The target was the bacterial anaerobic ribonucleoside-triphosphate reductase activating protein.

Target sequence: MTAPETVVRYYNFDIVFAEIPGETTLAINIANCPNRCPGCHSPHLQADAGHVLDAAELRALLERYGRSVTCVCFMGGDAAPHRIARLAEVVRQELPVLHVGWYSGRQELPEGFAPQVFDYIKLGGWVESLGPLTSPTTNQRLYRIGPAGAMEDITEQFRHKP

Starting minibinder sequence: QSKEEFERLLRYFAIEMNREIREAFPDNEYYQRMFRRHLRRQIAIMRRRFENDPDYTLEDVREYLDQILEIFRRQIRKYRRR

Folding the sequences together gives this model.
């Protein structure tokens, strides 16, 4: 690895039901703060910023939980988008029946990024006054990714009610 | 024999989880349908594994059911708080 992308770390995970509509999702919460506490001023330290999420660690999570879910979603990781994409490839290789998602705070994908490894990508950072994905005023968008990389906005699925 | 015990475990699990879903969300049909959809999905996954994987034992089923039960209860608590 050359120098520029940060090692991906996660601080916890959960199995969630609503973050991607229609999916039972292993949500892996990526450590995207350079510090681990409010007001921390030492971005150089990362020893306690969670666990390294390399391919071996991801395979271990998939072995334990991959048969309990329909989707794996990386929650964060904007400091290392290409590493997130490579981890998504690991999911596709290990359990091809799973869908793969990414929750990014970016407004746009990085230049030259090929989204086809994902089935879902959420874009847009948190803006308190605009609310979450379920709010009609949200700036956040959830996209379904087609085989050719076309991005279909499916955010309205958070607003369907019986 | 072994299939009979498997079906008993699934039936018990389904009954208990449906009860917990109804008790947690008595006036919210959307959440009830959401949780029941995930419950049906988990039952289908277990049934497929039990029927198609000769290495999948009743002990594995019990361990998996315990794991799924805890996940469902955690999600129920999350959505009760909104």
């Amino acid at each position: 690895m050359t120098a520029p992308e940060t090692v991906v770390r996660y601080y916890n995970f959960d199995i969630v039901f609503a973050e991607i509509p229609g999916e039972t999702t292993l949500a892996i919460n990526i450590a995207n703060c350079p510090n681990r506490c409010p007001g921390c001023h030492s971005p150089h330290l990362q020893a306690d910023a969670g666990h390294v999420l390399d391919a071996a660690e991801l395979r271990a999570l998939l072995e334990r939980y991959g048969r309990s879910v329909t989707c794996v979603c990386f929650m964060g990781g904007d400091a290392a988008p290409h590493r997130i994409a490579r981890l998504a490839e690991v999911v596709r290789q290990e359990l091809p029946v799973l869908h793969v998602g990414w929750y990014s705070g970016r407004q746009e994908l990085p230049e030259g990024f090929a989204p086809q490894v994902f089935d879902y990508i959420k874009l847009g950072g948190w803006v308190e006054s605009l609310g979450p994905l379920t709010s009609p005023t949200t700036n956040q968008r959830l996209y379904r990714i087609g085989p050719a990389g076309a991005m279909e906005d499916i955010t309205e699925q958070f607003r369907h009610k019986p | 024999q072994s299939k009979e015990e498997f079906e008993r475990l699934l039936r018990y699990f389904a009954i208990e989880m449906n009860r917990e879903i109804r008790e947690a969300f008595p006036d919210n049909e959307y959440y009830q349908r959401m949780f029941r959809r995930h419950l049906r999905r988990q039952i289908a996954i277990m049934r497929r594994r039990f029927e198609n994987d000769p290495d999948y034992t009743l002990e594995d089923v019990r361990e998996y059911l315990d794991q799924i039960l805890e996940i469902f209860r955690r999600q129920i608590r999350k959505y009760r708080r909104r």

All structures and binding effects were computed, and only experiments could confirm them.

The first step put leucine in place of His38, a residue of the binder's second helix that lay against target Phe17 and Thr24 and hydrogen-bonded to Thr24 and the Phe17 backbone. The edit was predicted to be harmful. No reliable complex emerged, perhaps because leucine cannot supply the imidazole's hydrogen bonds.

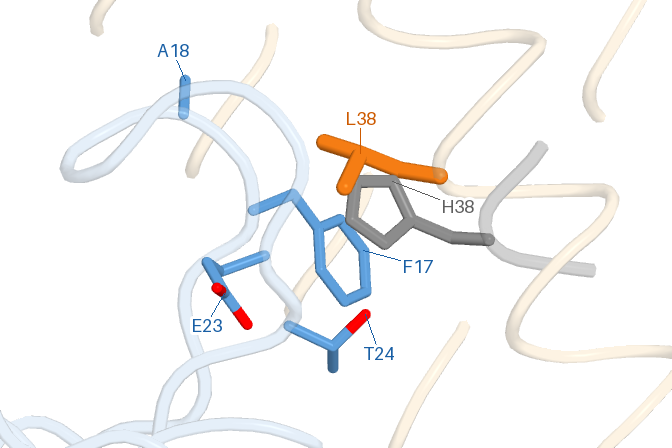
Leucine (orange) in place of His38 (gray), with target Phe17, Ala18, Glu23 and Thr24 (blue). These views use one predicted model apiece and draw its polar contacts as dashes; only those that persist from model to model count as bonds in the text.

Leucine was next tried in place of Phe72, which rested on target Phe17 from the binder's third helix. This variant was inferior by the score. Its position on the target was uncertain, suggesting that a smaller, branched side chain substituted poorly for an aromatic ring.

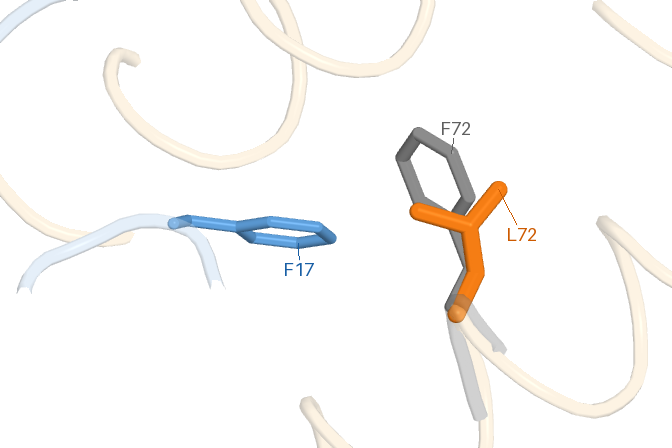
Leucine in place of Phe72, with target Phe17.

Asparagine was introduced in place of Gln42, a second-helix residue that hydrogen-bonded to the backbone of target Ser68. By the model, the variant was less likely to bind. It could not be placed with confidence; the amide, now on a shorter side chain, may have fallen short of the target loop.

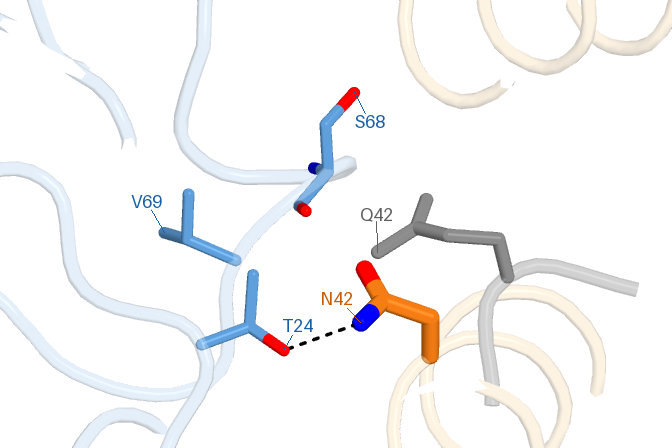
Asparagine in place of Gln42, with target Thr24, Ser68 and Val69.

The next edit was tyrosine in place of Phe35, which touched target Phe17 from the second helix. The modelled interface deteriorated. No dependable binding arrangement was found, possibly because the added hydroxyl was hard to accommodate, and the starting design remained the current lead.

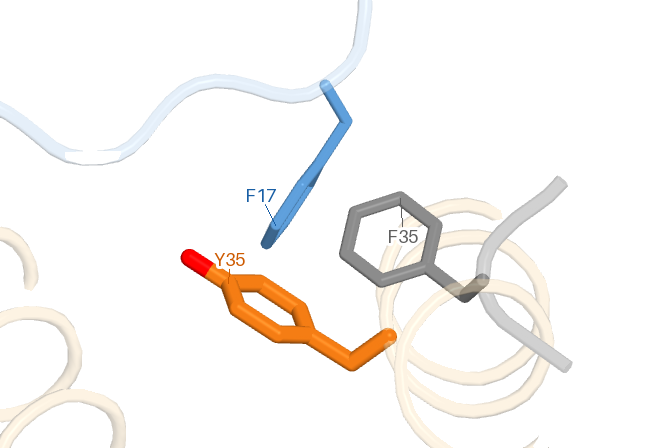
Tyrosine in place of Phe35, with target Phe17.

Tyrosine was then put in place of Arg49, a second-helix residue that pressed against target Arg67, bringing like charges together. The result was far superior by the score and became the current lead. Tyr49 kept the contact with Arg67 and also reached target Leu95 and Val97, probably both relieving repulsion and covering a hydrophobic patch. Elsewhere, binder Arg37 and His38 settled against target Gly22, and His38 bonded to the Glu23 backbone. Some contacts with target Thr24 were lost, as was the bond from binder Gln42 to Ser68.

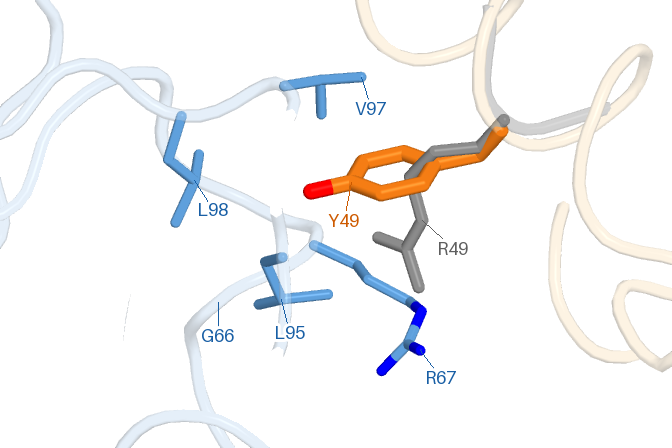
Tyrosine in place of Arg49, with target Gly66, Arg67, Leu95, Val97 and Leu98.

Threonine was tested in place of Gln75, which extended from the third helix to touch target Phe17 and hydrogen-bond to the Ile15 backbone. The variant was much less likely to bind, by the model. It had no well-defined placement. Threonine was probably too short to reach the target strand, and its beta-branched side chain is also less suited to a helix.

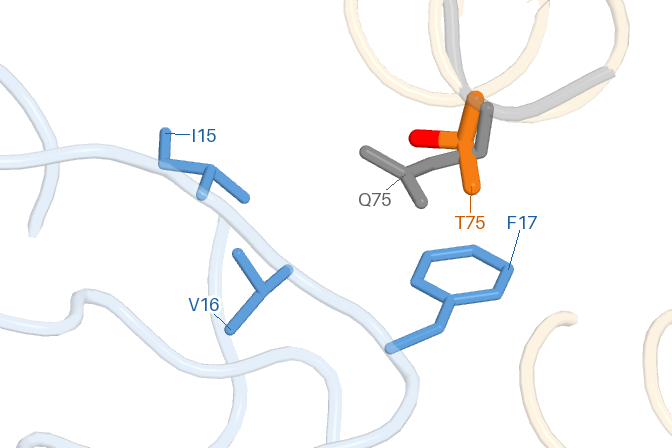
Threonine in place of Gln75, with target Ile15, Val16 and Phe17.

Another step put leucine in place of Phe35, the second-helix ring beside target Phe17. The modelled interface deteriorated sharply. Leu35 still touched Phe17, and a few contacts appeared, including a salt bridge from binder Lys78 to target Glu19. However, binder Arg37 and His38 lost their hold on the Gly22–Glu23 loop. Together with the tyrosine result, this suggested a site that suited phenylalanine's particular shape and nonpolar character.

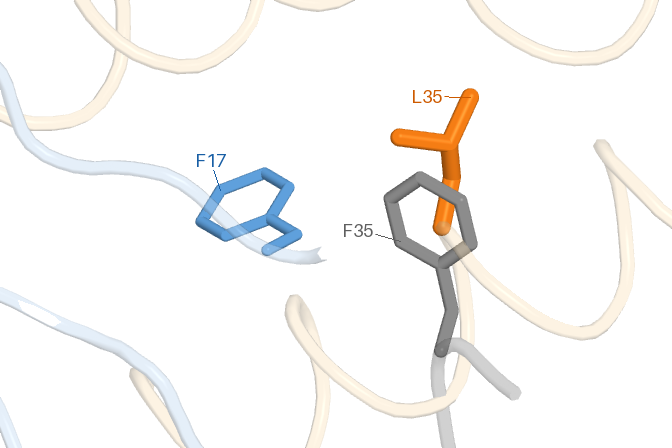
Leucine in place of Phe35, with target Phe17.

Valine was placed in the third helix in place of Tyr79, which only grazed target Phe17 and Ala18. The edit was predicted to be very harmful. Val79 just brushed Ala18, and the binder shifted, gaining contacts with target Asp14, Phe17 and Ser68 but losing those of Arg37 and His38 with Gly22 and the Glu23 backbone. Tyrosine's slight contacts did not explain so large an effect, though its bulk may have helped to orient the binder.

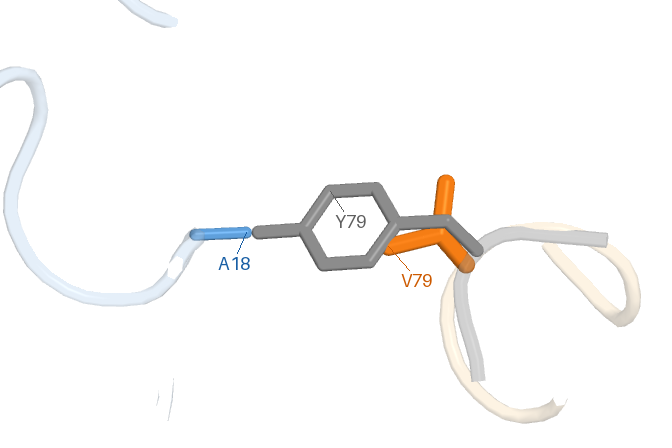
Valine in place of Tyr79, with target Ala18.

Lysine in place of Tyr56 altered a binder loop residue that lay against target Arg67. This design was far inferior by the score. Lys56 found no stable partner, and the same contacts with Gly22 and Glu23 disappeared, despite gains at target Glu19, Thr24 and Ser68. Exchanging a ring that could pack against arginine for another positive charge was the likely cause.

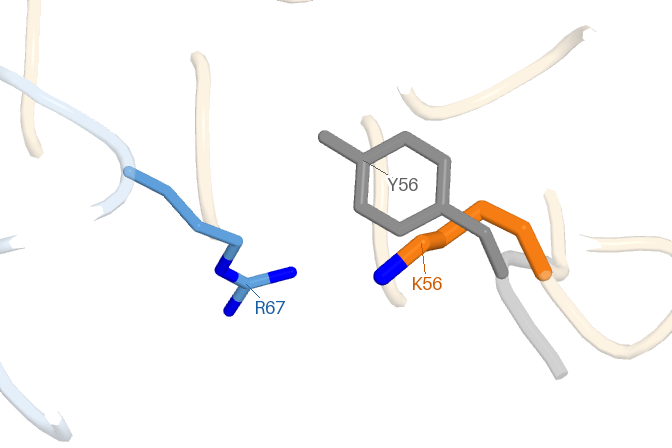
Lysine in place of Tyr56, with target Arg67.

In the same loop, tryptophan was tried in place of Asp53, which formed a salt bridge with target Arg67. By the model, binding became far less likely. The complex could not be predicted reliably, so the loss of the negative charge and the added bulk were both plausible causes.

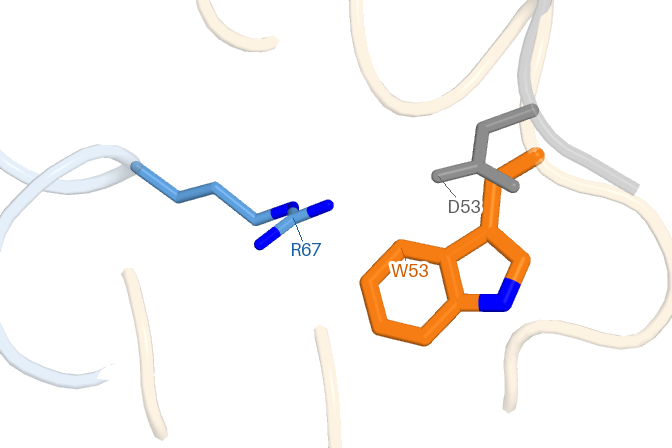
Tryptophan in place of Asp53, with target Arg67.

Alanine was then put in place of Gln42, which in the current lead rested on target Val69 and Thr70. The modelled interface deteriorated greatly. Ala42 made no consistent contact. Binder Arg37 and His38 left target Gly22, and binder Tyr30 left target His160, with new contacts elsewhere apparently failing to compensate. As with asparagine, the side chain seemed too short to span the gap. The design carrying only Tyr49 remained the current lead.

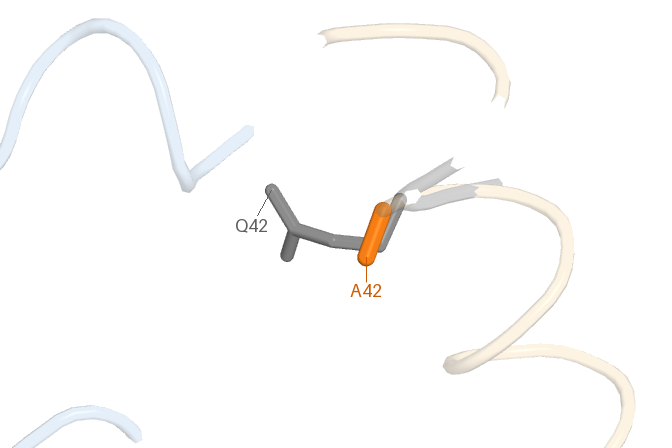
Alanine in place of Gln42, with no target residue near enough to be drawn.

The next step placed histidine in the second helix in place of Arg37, which touched target Gly22. The variant was much more likely to bind, by the model, and became the current lead. His37 retained the contact and added a hydrogen bond to the Gly22 backbone, while binder Gln42 bonded to the backbone of target Val69. Glycine leaves its backbone accessible, and a compact imidazole may have engaged it more precisely than the long, flexible arginine.

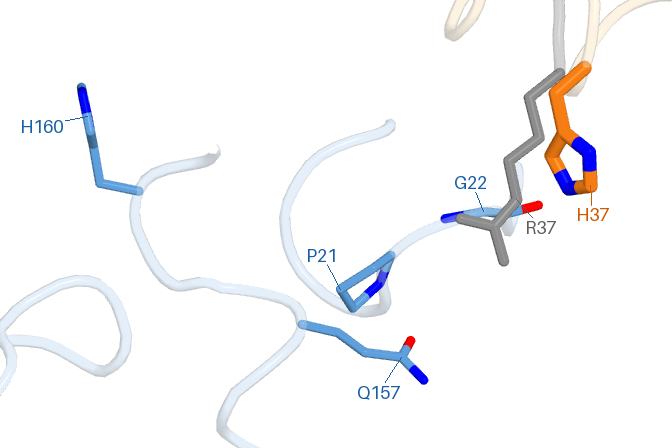
Histidine in place of Arg37, with target Pro21, Gly22, Gln157 and His160.

Aspartate was introduced in place of Tyr64, a third-helix residue lying against target Arg67. The edit was predicted to be helpful and was carried forward in the current lead. Asp64 formed a salt bridge with Arg67, and binder Gln42 gained a hydrogen bond to that arginine's backbone. From this position, pairing with the positive charge appeared to be worth more than packing against the side chain.

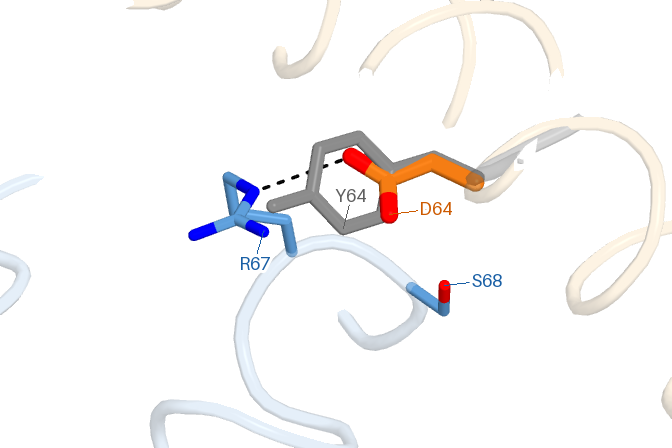
Aspartate in place of Tyr64, with target Arg67 and Ser68.

Valine was tried in place of Lys78, a third-helix residue then in only marginal contact with target Val16. The modelled interface was essentially unchanged, and the current lead was kept. Val78 had no lasting contact with the target, consistent with a peripheral position that contributed little.

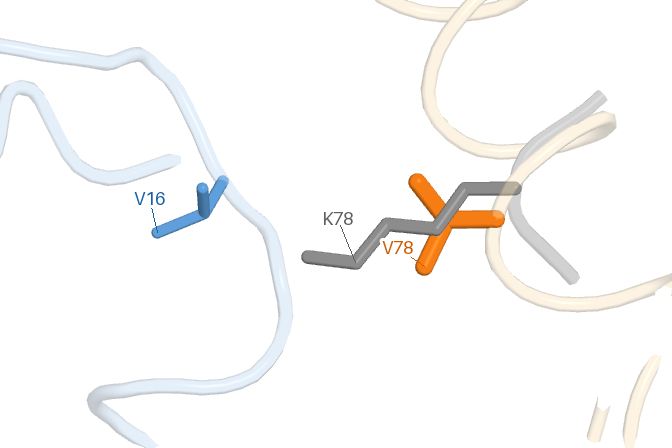
Valine in place of Lys78, with target Val16.

Tyrosine was put in place of Phe72, the third-helix ring against target Phe17. The edit was predicted to be harmless but offered no clear gain, and it was not retained. Tyr72 preserved the contact with Phe17, although binder His37 lost its hydrogen bond to target Gly22. Considered alongside leucine, this suggested that the position needed an aromatic ring and could tolerate a hydroxyl.

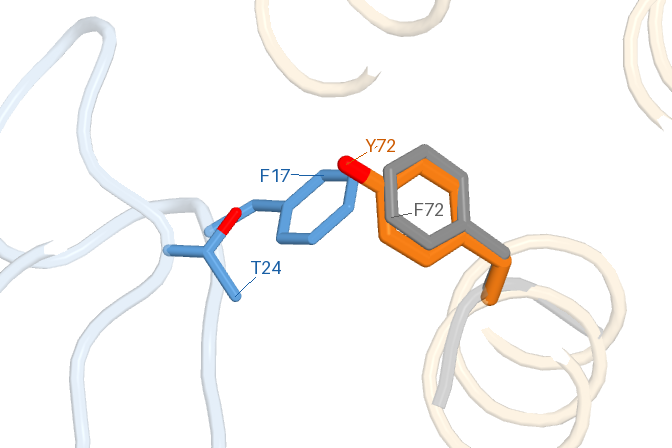
Tyrosine in place of Phe72, with target Phe17 and Thr24.

The best design overall carried histidine in place of Arg37, tyrosine in place of Arg49 and aspartate in place of Tyr64. It was far superior to the starting design by the score, and its interface was predicted with confidence.

Final minibinder sequence: QSKEEFERLLRYFAIEMNREIREAFPDNEYYQRMFRHHLRRQIAIMRRYFENDPDYTLEDVREDLDQILEIFRRQIRKYRRR

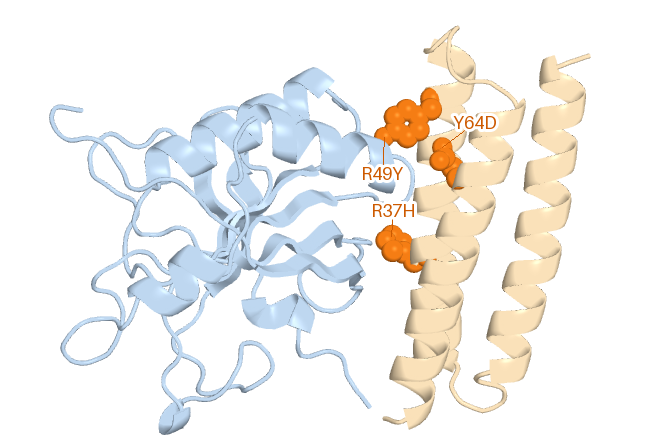
The final complex, with the target in pale blue, the binder in pale orange and the side chains that differ from the start as orange spheres.

The predictions favored aromatic packing around target Phe17: phenylalanine at binder position 35, phenylalanine or tyrosine at 72, and tyrosine rather than valine at 79. They also favored polar side chains able to reach the target's backbone, namely histidines at 37 and 38 along the loop from Phe17 to Thr24, glutamine at 42 against Arg67 to Val69, and glutamine at 75 against Ile15.

Around target Arg67, the preferred binder residues were aspartates at 53 and 64 and tyrosines at 49 and 56, with Tyr49 also covering target Leu95 and Val97. Position 78 tolerated either lysine or valine. The predictions argued against positive charges near Arg67, shortened side chains at 42 and 75, and leucine at 35, 38 or 72. They also disfavored edits that drew the second helix away from target Gly22, a change shared by several of the variants predicted to be most harmful.